Mutating a minibinder against a WbuC family cupin

The target is a cupin fold metalloprotein of the WbuC family, from Eubacteriales, and the sequence shown may be one domain of it.

Target sequence: MALQALYHDGEGYKPLVLTKEWQLAQLNTCESQYPENIKMLDQHDFTDETFTLVKGRAVLLTYDEKTKKGYLTVMQQGITYNVPQMVWHNIAMDQDTTVMITEGRDAHLKGFAQIPIPNEFYHSLQKKIETLWR

The binder has 68 residues and starts as: MRRNNFGFLQIPIAGWDDENVELAAEALRAAAAAGRLSEFSESYEEPTGDSESIRRALLRILRRVRRR

In silico complex, binder last:
């Protein structure tokens, strides 16, 4: 079997390596991931999801339903962040940002739930994200 | 079992005022510039209490990050 060189020049999420059990994808900046456009939190019930910042600026959002606490994590280049299954999350991305993702096979198509970001977080979210990544 | 090292890098969305968010951002940037993110992330405990208590805890962290 030959070496595969895989790439993603476009916007948004593209799976690059697809195996029976897991996939590796590249997420490039797209309009829906700008801080002002983040409206929802996602949850996967069957897989963890890793995020590794390759270039640019990104902030991971997580929400713990048990404690009702939300968190912003400023990603650093070359560091991998694991979002365990059942954790509500999203990612805010600045322009020209690239993140590598691993997760269970087909997690971008099915096996996820969505809720709106809790109202008490919404009004300050963009400002906090932009303050954190400057 | 390795502990989660997200603590220093996580900022609560609610309960911190703008000044405290800015202090946390400054501490994170300083730790990153110094190559000391792991050191501070693994030892970080989220400050709690009123805004003044949180601010004092964040200033202590920032001073430690800047110590040579």
């Amino acid at each position: 079997m030959a070496l595969q060189a895989l790439y993603h020049d476009g916007e948004g999420y593209k799976p690059l390596v697809l195996t029976k059990e897991w996939q590796l994808a590249q997420l490039n900046t797209c309009e829906s991931q700008y801080p002002e456009n983040i409206k929802m939190l996602d949850q996967h019930d069957f897989t963890d999801e890793t995020f590794t910042l390759v270039k640019g600026r990104a902030v991971l959002l997580t929400y713990d339903e048990k404690t009702k606490k939300g968190y912003l994590t400023v990603m650093q280049q070359g560091i991998t962040y694991n979002v365990p299954q059942m954790v509500w999350h999203n990612i805010a991305m600045d322009q020209d940002t690239t993140v590598m993702i691993t997760e269970g096979r087909d997690a971008h198509l099915k096996g996820f739930a969505q809720i709106p970001i809790p109202n008490e977080f919404y009004h300050s979210l963009q400002k906090k994200i932009e303050t954190l990544w400057r | 079992m390795r502990r989660n090292n997200f603590g220093f890098l996580q900022i609560p969305i609610a309960g911190w005022d703008d000044e405290n968010v800015e202090l946390a951002a400054e501490a994170l940037r300083a730790a990153a510039a110094a190559g000391r993110l792991s050191e501070f992330s693994e030892s970080y405990e989220e400050p709690t209490g009123d805004s003044e208590s949180i601010r004092r805890a964040l200033l202590r962290i920032l001073r430690r990050v800047r110590r040579r």

The site on the target combines a strand running from G70 to V74, the nearby Q76 and I79, and a helix bearing F121, K128, T131 and L132. A binder loop lies along the strand, pairing its backbone with target G70 and L72, while the binder's first helix meets the target helix. All structures and changes in binding described here are predicted, not measured. Each design is built on the running best and compared with it, and mutations always refer to the binder.

1. A25F enlarges an alanine in the binder's first helix that rests against target L132. With A25F in place, the binder is predicted to underperform the running best, still the starting design, by a wide margin. The complex can no longer be modelled with confidence, so there are no new contacts to read. A likely explanation is that the space beside L132 admits a methyl group but not a phenyl ring.

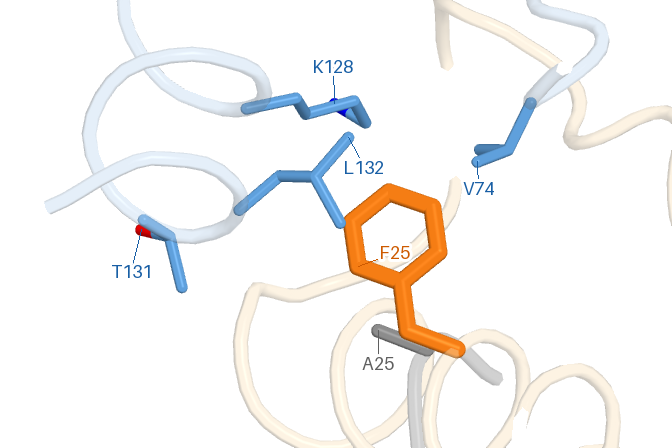
Binder mutation A25F is shown near target V74, K128, T131 and L132, with the old side chain gray, the new one orange and target residues blue. Each close-up shows one of several predicted models, with close polar atoms joined by dashes; the text follows the consensus of the predictions, so the two can differ.

2. L37A shortens a leucine in the second helix that touches target Q76. The resulting binder is predicted to be about as tight as the running best, which stays unchanged. Alanine still reaches Q76, suggesting that the rest of the leucine adds little in this setting.

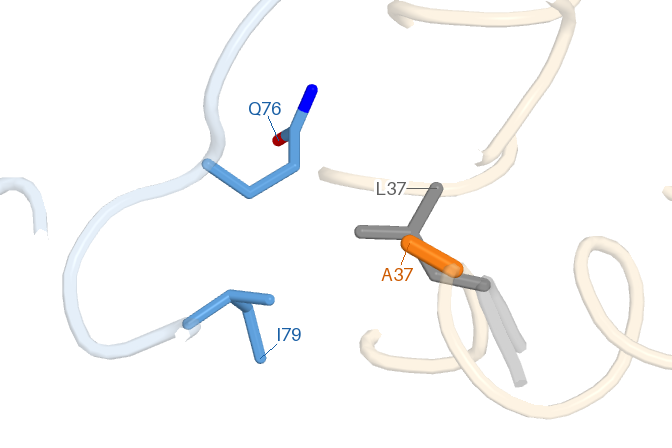
L37A is shown with target Q76 and I79.

3. I11V/I13L alters the two loop residues that pair with the target strand. I11 hydrogen bonds to the backbone of target L72 and touches L132. I13 bonds to target G70 and K128 through its backbone and nestles among G70, Y71, L72, F121 and L125. In silico, I11V/I13L should raise affinity, and it becomes the running best. The backbone bonds survive, L13 lets go of L125, and binder Q10 gains a hydrogen bond to target T73. The reshaped hydrophobic side chains may seat the loop better, though neither mutation can be credited alone.

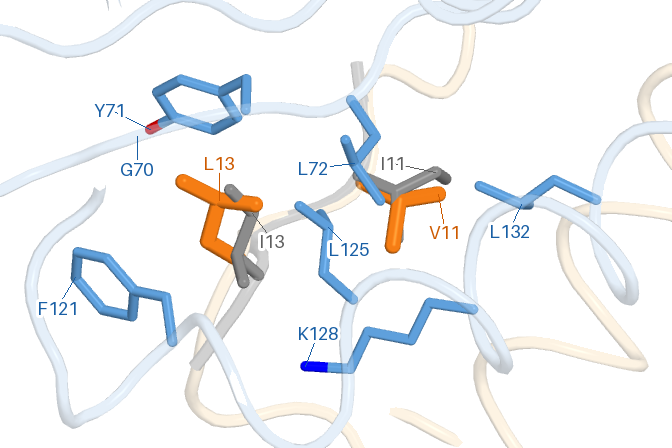
I11V/I13L is shown with target G70, Y71, L72, F121, L125, K128 and L132.

4. Q10E puts a charge on a loop residue that lies against target Y71 and T73 and hydrogen bonds to the latter. In a word, the prediction is worse, and Q10 stays. Glutamate keeps the Y71 contact but loses T73 entirely. A carboxylate is costly to strip of water, which may make it a poor fit against these uncharged residues.

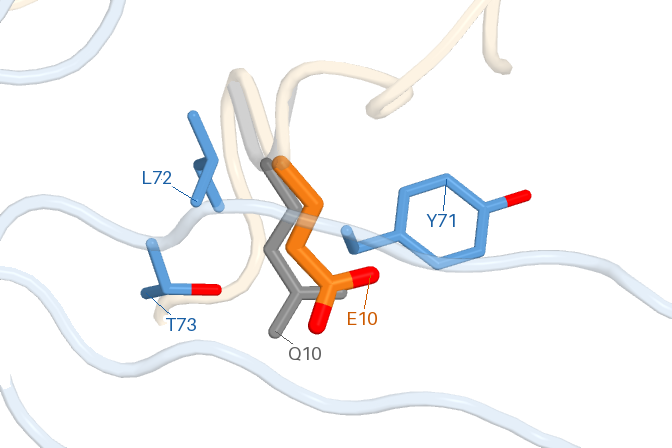
Q10E is shown with target Y71, L72 and T73.

5. P12Y/A32H replaces a loop proline resting on target Y71 and a first-helix alanine that only grazes target Q76. The variant's predicted grip is far looser than before, and it is dropped. Y12 meets target K69 instead of Y71, binder L13 also loses Y71, and H32 hydrogen bonds to Q76. Removing the proline may unsettle the loop, although the histidine could share the blame. A new hydrogen bond is no guarantee of a better design.

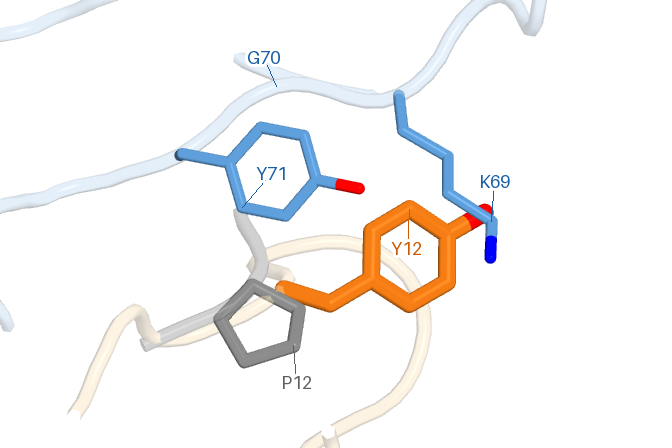
P12Y is shown with target K69, G70 and Y71.

6. V11T/E46I changes the valine that pairs with target L72 and touches L132, along with a loop glutamate that leans on and hydrogen bonds to target Y71. Once V11T/E46I is introduced, the modelled interaction weakens sharply, so neither mutation is kept. T11 retains valine's contacts, while I46 touches Y71 without the hydrogen bond and binder P12 slips off that ring. The lost bond and a hydroxyl placed beside hydrophobic L132 are both plausible costs.

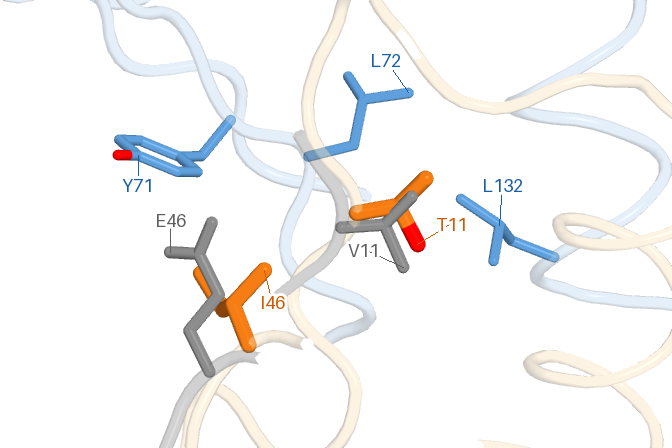
V11T/E46I is shown with target Y71, L72 and L132.

7. Q10N shortens by one carbon the glutamine that contacts target Y71 and bonds to T73. With Q10N in place, the binder is predicted to roughly match the running best, and Q10 is retained. Asparagine touches both residues but makes no hydrogen bond. That bond therefore seems dispensable, and glutamate's trouble more likely came from its charge or from leaving T73 altogether.

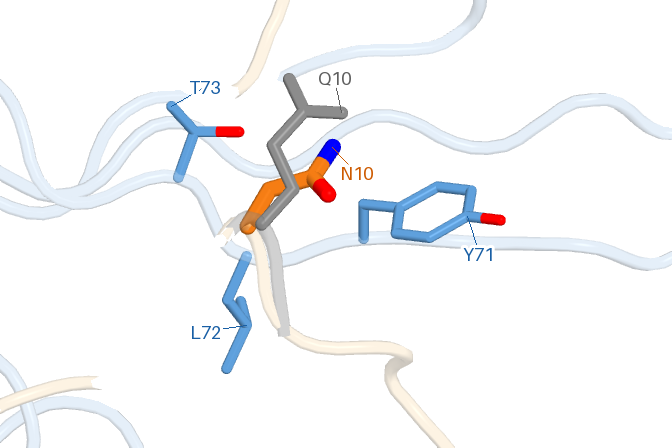
Q10N is shown with target Y71, L72 and T73.

8. L28M/E46S swaps a first-helix leucine that sits against target V74 and the glutamate bonded to target Y71. This binder is predicted to be looser than the running best and is set aside. M28 reaches both V74 and Q76, and binder L13 picks up target L61, but S46 has no stable contact and binder Q10 stops nestling against T73. Both designs that replace E46 lose its hydrogen bond and fare worse, which suggests the bond matters, though each carries a second mutation.

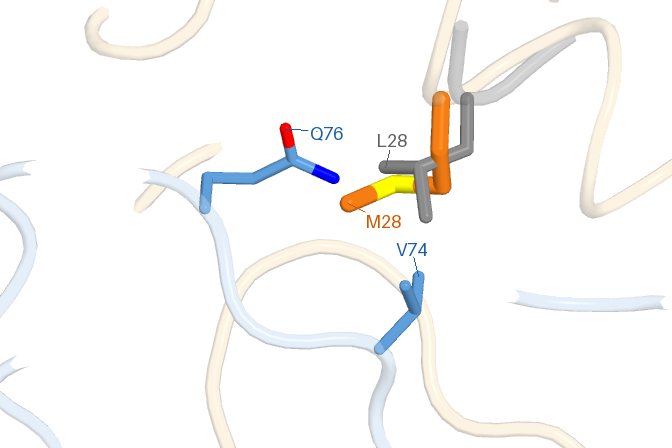
L28M is shown with target V74 and Q76.

9. G7P replaces a loop glycine that has no lasting contact with the target. In silico, G7P should raise affinity, and it joins I11V/I13L in the running best. The proline ring settles against target T73. Proline also restricts a backbone that glycine leaves very flexible, so the loop may give up less freedom when it binds.

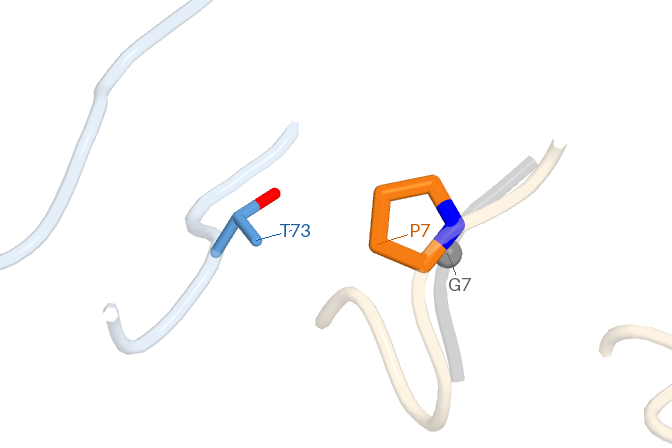
G7P is shown with target T73.

10. L28Q makes the leucine against target V74 polar. The one-word prediction is worse, so leucine stays. Glutamine still touches V74, but valine's side chain offers an amide nothing to hydrogen bond with. The contact persists while its hydrophobic benefit probably shrinks.

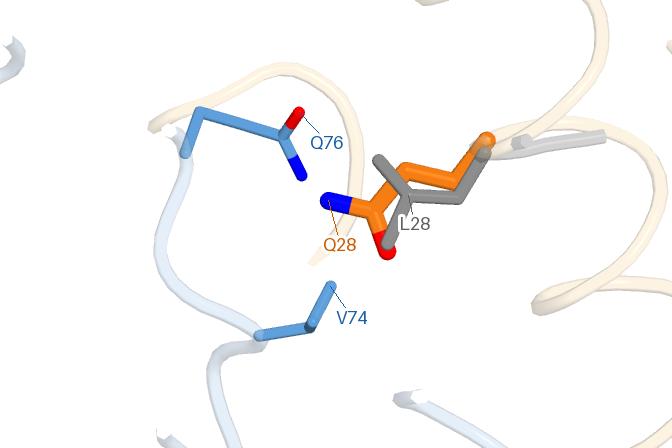
L28Q is shown with target V74 and Q76.

11. L13K places a charge at a leucine now surrounded by target L61, G70, Y71, L72 and F121, with backbone bonds to G70 and K128. The variant's computed grip is much looser than before, and it is discarded. No reliable binding arrangement emerges. Lysine would have to bury its charge in a largely hydrophobic pocket, close to the target's own positive K128, which probably disrupts the loop's main anchor.

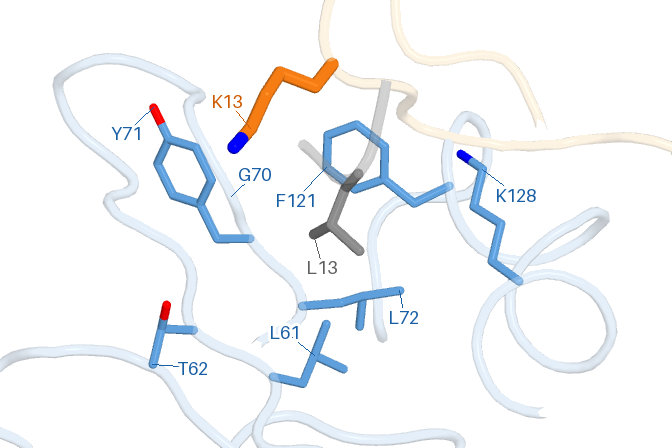
L13K, overlaid on the earlier design's pose, is shown with target L61, T62, G70, Y71, L72, F121 and K128.

12. L28Q/A32Q puts glutamines a helical turn apart, replacing the leucine on target V74 and the alanine that skims target Q76. Once the pair is introduced, the predicted interaction weakens, and the running best stands. Q32 rests against Q76, but Q28 only brushes V74 and Q76. L28Q was already unfavorable alone, and the added contact at position 32 does not appear to make up for it.

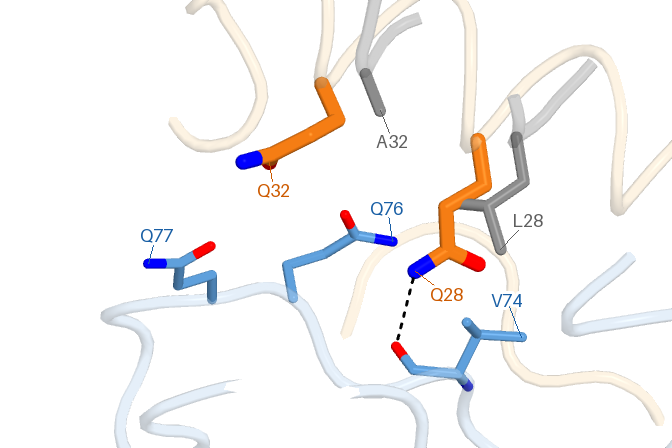
L28Q/A32Q is shown with target V74, Q76 and Q77.

13. F6P/Q10S changes two loop residues. F6 touched target Y81 in the starting design but by now has no consistent partner, while Q10 contacts target Y71 and bonds to T73. With F6P/Q10S in place, the binder is predicted to outperform the running best, and both mutations are carried forward. P6 lies against Y71, and serine preserves all of glutamine's contacts, including the hydrogen bond. Elsewhere, binder L28 and A32 close onto target Q76, and L37 reaches target I79. A stiffer loop with a compact residue at position 10 may let the helices sit closer, but the two contributions cannot be separated.

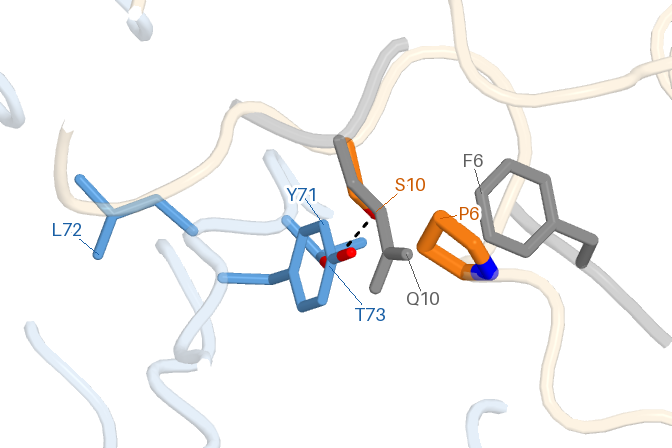
F6P/Q10S is shown with target Y71, L72 and T73.

14. P7G/A32Q removes the proline on target T73 and lengthens the alanine now resting on target Q76. The resulting binder is predicted to be far looser than the running best and is not kept. G7 loses its hold on the target and Q32 only grazes Q76. Binder L28 loses Q76 and L37 loses I79, although A25 gains target T131. Undoing the favorable G7P probably explains part of the drop, and glutamine may also crowd the helices away.

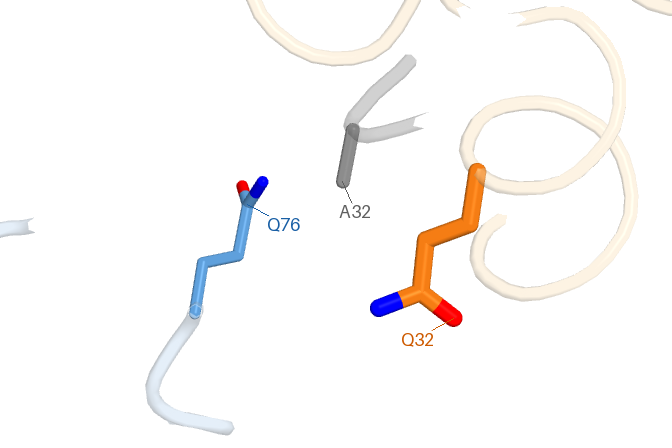
A32Q is shown with target Q76.

15. L28Q/A32Q returns on the newer running best, where L28 touches both target V74 and Q76, and A32 sits against Q76. In silico, the pair should lower affinity substantially, and it is discarded. Q32 still meets Q76, but Q28 keeps only V74. Binder S10 no longer nestles against T73, and L37 leaves I79. The penalty is larger than in design 12, perhaps because there is now a closer fit to disturb.

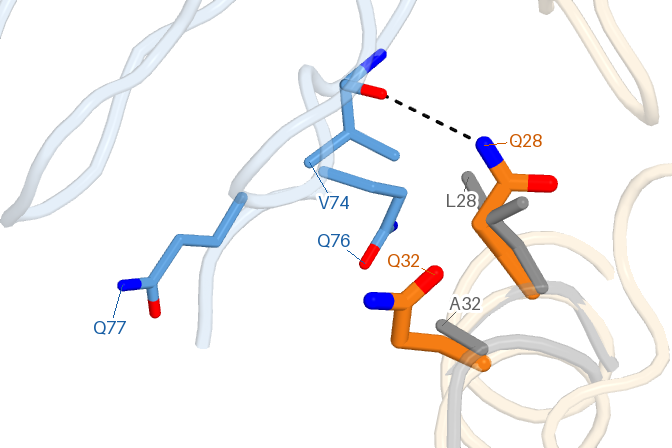
L28Q/A32Q is shown with target V74, Q76 and Q77.

16. E22A/S38E trims a first-helix glutamate that touches target T131 and adds a charge at a second-helix serine with no regular target contact. In a word, the prediction is neutral, and the running best is unchanged. Neither new residue engages the target steadily, suggesting that the T131 contact is peripheral and that position 38 plays little part.

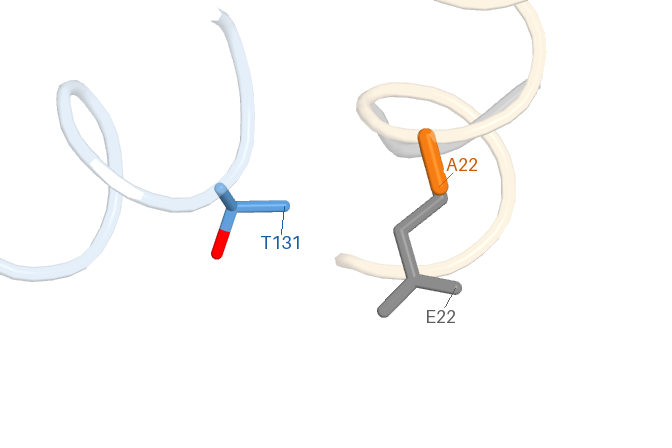
E22A is shown with target T131.

The best design overall is design 13, which carries F6P/G7P/Q10S/I11V/I13L. It is predicted to bind far better than the starting design, and its interface is modelled with confidence.

Final sequence: MRRNNPPFLSVPLAGWDDENVELAAEALRAAAAAGRLSEFSESYEEPTGDSESIRRALLRILRRVRRR

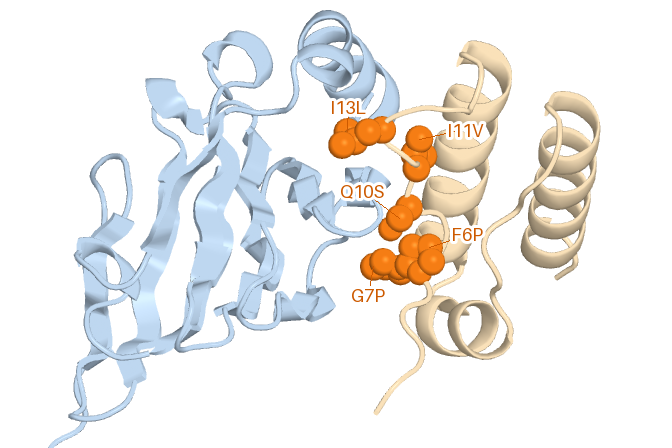
The whole final complex is shown with the target pale blue, the binder pale orange and the side chains that differ from the start as orange spheres.

Against this target, the predictions favor a loop that pairs its backbone with target G70 and L72 and supplies hydrophobic side chains: binder V11 against L132, and L13 in the pocket lined by L61, L72 and F121. They favor proline at binder position 7 against target T73, and the best design also has prolines at 6 and 12 against Y71. Position 10 suits a neutral polar residue. Glutamate at 46, bonded to Y71, looks worth keeping, though it is never changed alone.

In the binder's first helix, the predictions favor a small residue at 25 beside target L132 and leucine at 28 against V74 and Q76. Alanine at 32 is the cautious choice, since larger residues appear only in unfavorable pairs. Positions 22, 37 and 38 seem tolerant of the changes tried. The clearest things to avoid are an aromatic ring at 25, a positive charge at 13, a negative charge at 10 and a polar amide at 28.